User: The target is a DUF2294 domain-containing protein from Leptolyngbyaceae: MTGSTPTFGQVERTLSQRILALYRAQTGHRLERVTSQIVDHKIVIVLENSVTQPEQLLLGNGKEELAEEIHENLNAVIQPQIRELIEEVVGVSVIDLLSDAKLDTERTGFIALLAEAPRLGDRSGANKNHESRKVS

The starting binder is a 118-residue nanobody: EVQLVESGGGLVQPGGSLRLSCTASGMIFKIVWMGWYRQAPGNQRELAATIFSNGTTAYADSVKGRFTISRDKNTVYLQMNSLKPEDTAVYYCHLNGLTRRGYLREYWGQGTQVTVSS

Predicted structure:
Amino acid sequence: MTGSTPTFGQVERTLSQRILALYRAQTGHRLERVTSQIVDHKIVIVLENSVTQPEQLLLGNGKEELAEEIHENLNAVIQPQIRELIEEVVGVSVIDLLSDAKLDTERTGFIALLAEAPRLGDRSGANKNHESRKVS
Amino acid sequence: EVQLVESGGGLVQPGGSLRLSCTASGMIFKIVWMGWYRQAPGNQRELAATIFSNGTTAYADSVKGRFTISRDKNTVYLQMNSLKPEDTAVYYCHLNGLTRRGYLREYWGQGTQVTVSS
Repeated sequence: MTGSTPTFGQVERTLSQRILALYRAQTGHRLERVTSQIVDHKIVIVLENSVTQPEQLLLGNGKEELAEEIHENLNAVIQPQIRELIEEVVGVSVIDLLSDAKLDTERTGFIALLAEAPRLGDRSGANKNHESRKVS
Repeated sequence: EVQLVESGGGLVQPGGSLRLSCTASGMIFKIVWMGWYRQAPGNQRELAATIFSNGTTAYADSVKGRFTISRDKNTVYLQMNSLKPEDTAVYYCHLNGLTRRGYLREYWGQGTQVTVSS
């Protein structure tokens, strides 16, 4: 293993940046913000401004049911890539990936369940799990 | 790969009509939506009209009742009636579709100028 072990904060920031880039590449849409936080063997991810212009147009034209269907279909296409991205960045397997969205507030949330807690360095800017992670 | 070829722009008088067309060439496994964006000088590009794979259409308030979007396979049309000087812009064809590997892709035409003289 070369280099130092990345911190939770570094991995969280990398994940958020990669997800933002993924949405831009897949849909052309720019998310306002992606927040990612690793908690034990889970990752919580929140996307802000996650509704595309065509979906917004459907909503504005009173076609809410179709907007929801389209949004769900887009998320289903992107989820496998989110799973792959998480595994690549965090270095552990994702055993389940849950998601939901609210079109009226334009937010999408994911919870990734990991096979194990990642072996990372100190948590940047937050209370660390007081038990330091020992890597032998 | 996939190319969008637009036609139908031009100069018209207020109250006139134009019909834009855009043909997608190349292999797209599934079209999610096609649409027309427009950009006036100094403004951001905005979505004017869109048509979804099931044929449902949606319009910006500024063009509702005057523009009609329609689709025949890989060709999308925009019928623009009762044109106003405010409709002067470059109109861009846009498509989001799935590749056979399940990836979303977006595609843009090069744009066609619509000028409504005042």

How does it sit on the target?

Advisor: It lies against a mostly helical surface. With each chain numbered sequentially, the binder's Trp33 in CDR1, Leu47 in the framework and Phe52 in CDR2 gather around target Pro54. CDR2 also runs past target Leu57, Leu58 and Asn61, while CDR3 reaches Gln26, Gly28 and the helical stretch from Leu74 to Gln81. All structures and outcomes here are computed predictions, with nothing measured in a lab.

User: Does the nanobody bind better with A58P?

Advisor: No, predicted binding is about the same. In CDR2, both alanine and proline rest against target Leu57, Leu58 and Asn61. Each is compact and nonpolar, which probably suits the two leucines. The starting design remains the incumbent, the best so far.

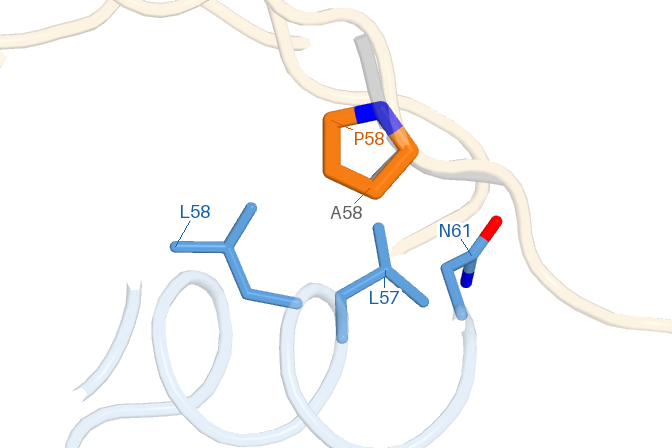
A58P, with the old side chain in gray, the new one in orange, and target Leu57, Leu58 and Asn61 in blue. Throughout, dashed lines are the polar contacts of just the one model drawn; a bond that most other predictions lack is treated as absent in the text.

User: Is the L104I candidate a worse binder than the incumbent?

Advisor: No, it is expected to bind about as well. This CDR3 residue keeps its backbone hydrogen bond to target Gln26 and its packing against Gln26, Leu74 and Val77. Isoleucine branches differently and loses target Ile78, apparently at little cost.

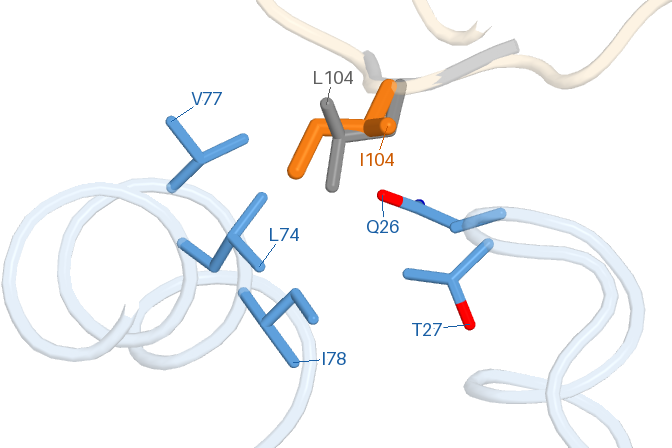
L104I beside target Gln26, Thr27, Leu74, Val77 and Ile78.

User: What is your verdict on G102S: a help, a hindrance, or neither?

Advisor: Neither, as modelled. Gly102 in CDR3 only grazes target Val77, and serine only grazes Val77 and Gln81, so the added hydroxyl seems to have little to engage.

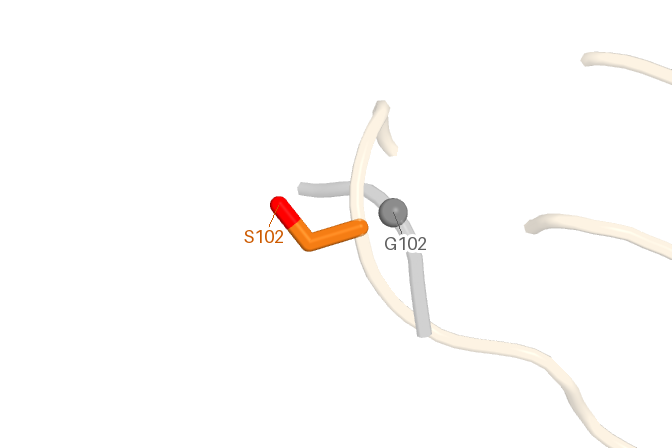
G102S, with no target residue near enough to be drawn.

User: Does Y103H improve binding?

Advisor: No, the prediction hardly moves. Tyr103 in CDR3 leans on target Gln81, whereas the smaller histidine just brushes Gln26 and Gln81. That suggests the tyrosine's packing contributes little.

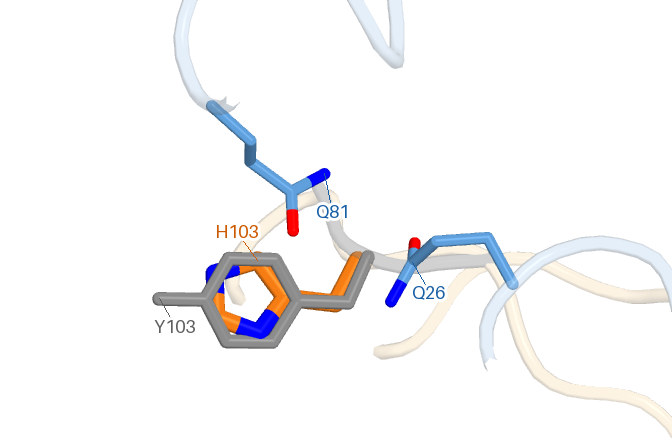
Y103H near target Gln26 and Gln81.

User: Is binding worse after A58S?

Advisor: Yes, it is predicted to be far worse. Alanine sits against target Leu57, Leu58 and Asn61, but the serine candidate has no reliable placement, so its contacts are unknown. A plausible cause is the cost of taking a hydroxyl out of water and setting it against leucines.

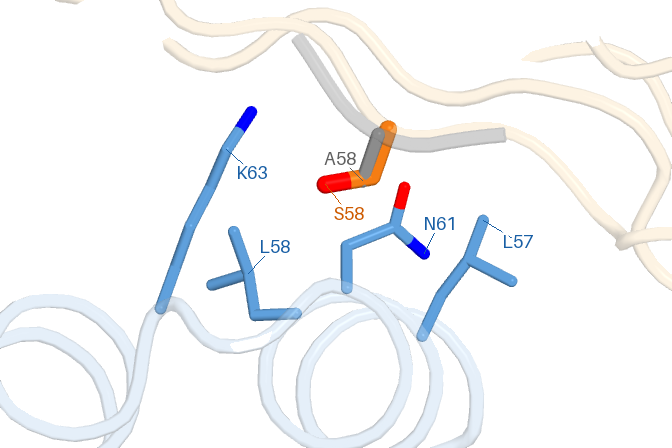
A58S with target Leu57, Leu58, Asn61 and Lys63.

User: Is E106D a help, a hindrance, or neither?

Advisor: A help to predicted binding. Glu106 in CDR3 contacts target Gly28, and aspartate contacts both Thr27 and Gly28. It keeps the negative charge on a side chain one carbon shorter, which may fit more snugly where the target's helix gives way to a loop. This candidate becomes the incumbent, carrying Asp106 forward.

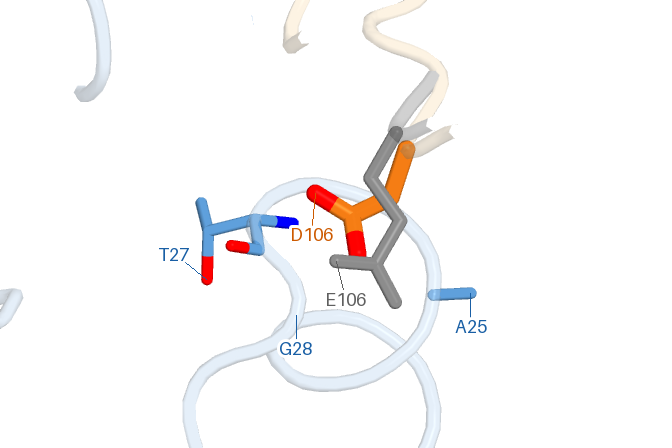
E106D beside target Ala25, Thr27 and Gly28.

User: Does the nanobody bind better with N54D?

Advisor: No, about the same in the prediction. Asparagine and aspartate at this CDR2 position both merely skim target Leu66, so the new charge probably stays in water at the rim of the interface.

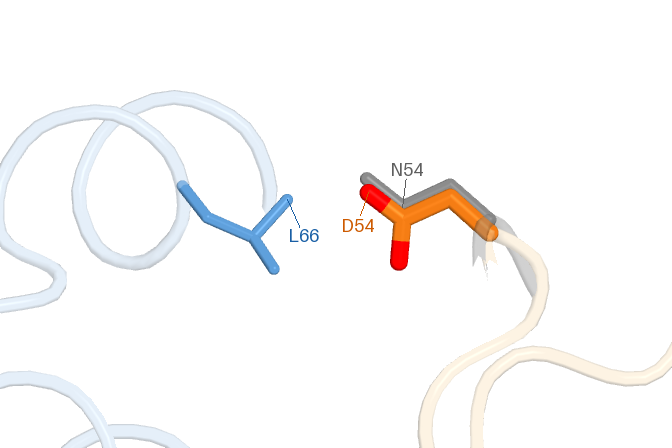
N54D near target Leu66.

User: Does Y103R make a worse binder than the incumbent?

Advisor: No, computed binding is much the same. Arginine keeps the packing against target Gln81 and adds a hydrogen bond to it. Such a bond may simply replace one with water. With histidine also neutral, this position seems undemanding, and Tyr103 stays.

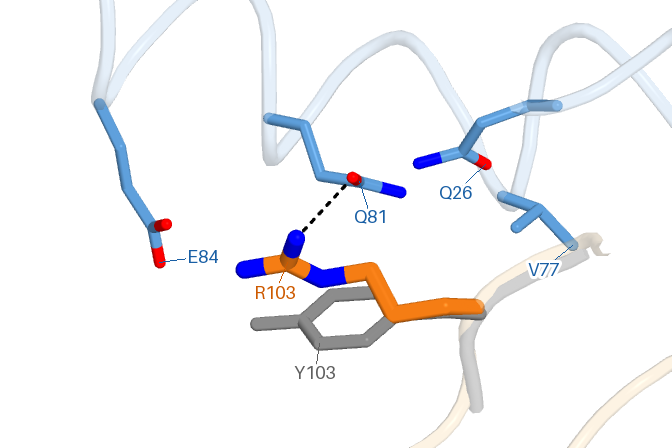
Y103R with target Gln26, Val77, Gln81 and Glu84.

User: How do you judge W33D: help, hindrance, or neither?

Advisor: A large hindrance, by the prediction. Trp33 in CDR1 spans target Thr52, Pro54, Ile70 and Leu74, and with aspartate no dependable binding arrangement emerges. The substitution removes a broad ring and offers a charge to a mostly hydrophobic patch, and either could account for the loss.

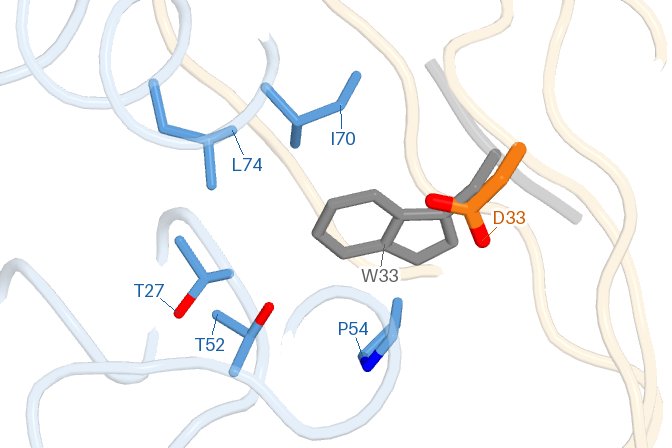
W33D laid onto the earlier design's pose, with target Thr27, Thr52, Pro54, Ile70 and Leu74.

User: Is binding better with F52Y?

Advisor: No, it is predicted to be far worse. Phe52 in CDR2 nestles against target Pro54, Leu58 and Ile70, while the tyrosine candidate cannot be placed with confidence. Tyrosine adds only a hydroxyl, so this nonpolar site probably lacks either room or a hydrogen-bond partner for it.

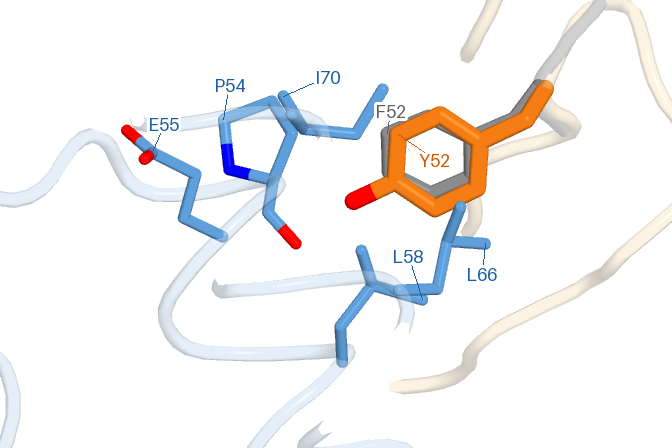
F52Y laid onto the earlier design's pose, with target Pro54, Glu55, Leu58, Leu66 and Ile70.

User: Is the A58Q candidate a worse binder than the incumbent?

Advisor: Yes, far worse as modelled. Alanine's fit against target Leu57, Leu58 and Asn61 gives way to an uncertain pose. Bulk may matter, but small serine also fares badly while proline is tolerated, so polarity is the likelier common cause.

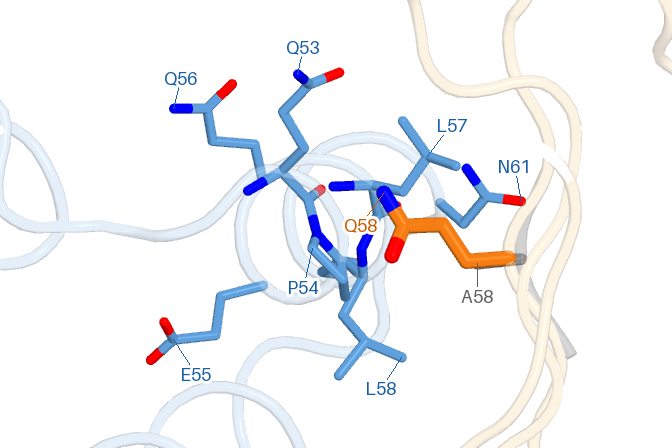
A58Q laid onto the earlier design's pose, with target residues including Pro54, Leu57, Leu58 and Asn61.

User: Does Y59A help, hinder, or do neither?

Advisor: Neither, according to the prediction. This CDR2 residue hydrogen-bonds to target Asn61 through its backbone. Alanine keeps that bond, which probably explains why the ring is dispensable.

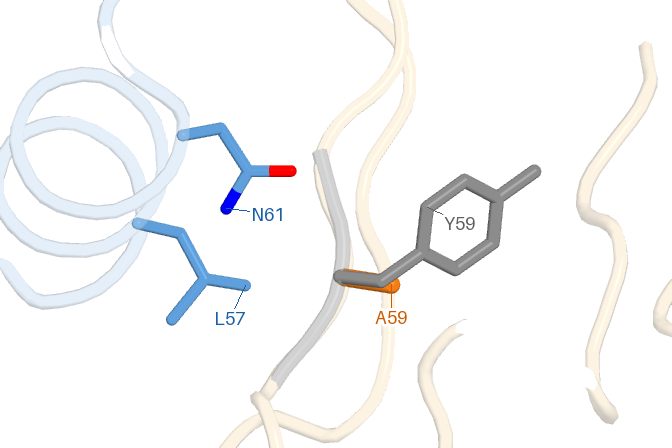
Y59A beside target Leu57 and Asn61.

User: Does the nanobody bind better with N96L?

Advisor: Yes, it is predicted to bind better. Asn96 in CDR3 hydrogen-bonds to the backbone of target Gln26. Leucine gives up that bond and packs against target Thr27, while binder Arg105 gains a backbone-to-backbone hydrogen bond with Gln26. A nonpolar side chain may let CDR3 settle so that its own backbone takes over the polar pairing. This candidate becomes the incumbent, with both Leu96 and Asp106.

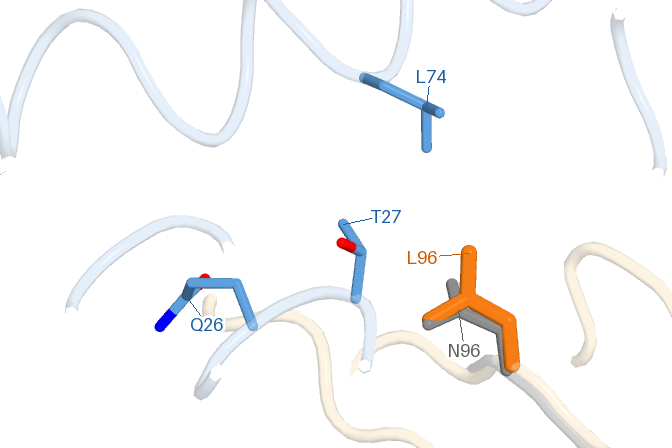
N96L with target Gln26, Thr27 and Leu74.

User: Is binding worse after L98V?

Advisor: No, it is expected to stay about level. Leu98 in CDR3 rests on target Val77, whereas the shorter valine makes no consistent target contact, and binder Leu96 also loses its packing against target Thr27. The contacts do not explain why these losses cost so little. Leu98 stays.

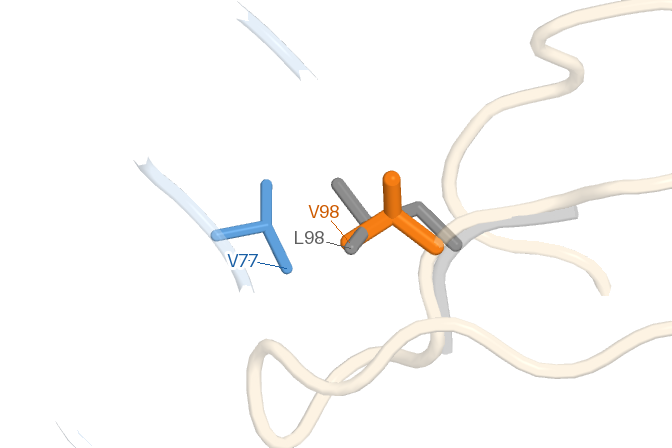
L98V near target Val77.

User: What is your verdict on T57H?

Advisor: Neither a help nor a hindrance to modelled binding. Threonine and histidine at this CDR2 position both hydrogen-bond to target Lys63 through the backbone, so the side chain appears to matter little.

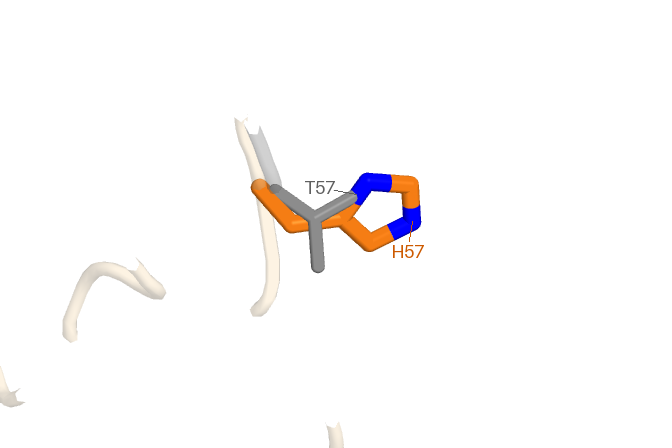
T57H, with no target residue close enough to be shown.

User: Does Y59R improve binding?

Advisor: No, predicted binding is about the same, and the incumbent stands. Arginine keeps the backbone hydrogen bond to target Asn61, as tyrosine and alanine do. Such different side chains faring alike suggests that the backbone does the work.

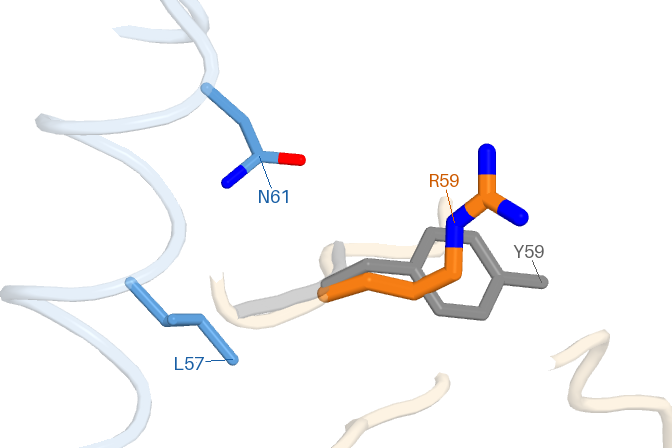
Y59R beside target Leu57 and Asn61.

User: Which design is best overall?

Advisor: The one carrying E106D and N96L, which is predicted to bind far better than the start and has a confidently modelled interface: EVQLVESGGGLVQPGGSLRLSCTASGMIFKIVWMGWYRQAPGNQRELAATIFSNGTTAYADSVKGRFTISRDKNTVYLQMNSLKPEDTAVYYCHLLGLTRRGYLRDYWGQGTQVTVSS

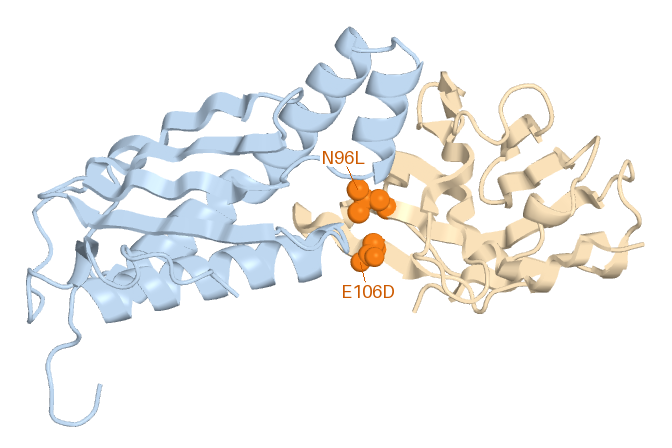
The whole final complex, with the target in pale blue, the binder in pale orange, and the substituted side chains Leu96 and Asp106 as orange spheres.

User: What does this target want from a binder?

Advisor: The predictions favor nonpolar side chains over the target's Pro54, Leu57, Leu58, Ile70 and Leu74. On the binder, that means the broad ring of Trp33, the plain aromatic ring of Phe52, and a compact residue such as alanine or proline at 58. Binder Tyr37, Leu47, Thr50 and Thr56 add packing nearby, though no substitution tests them.

In CDR3, they favor leucine over asparagine at 96 and the shorter acid, aspartate, at 106. Both meet target Thr27, and in the final design Asp106 also hydrogen-bonds to the backbone of target Gly28. The backbones of binder residues 104 and 105 hold target Gln26, with either leucine or isoleucine serving at 104.

Binder positions 57 and 59 bond through their backbones and accept the side chains tried, as do 54, 98, 102 and 103, all without predicted gain. What the predictions disfavor is added polarity against the hydrophobic patch: avoid aspartate at 33, tyrosine at 52, and serine or glutamine at 58.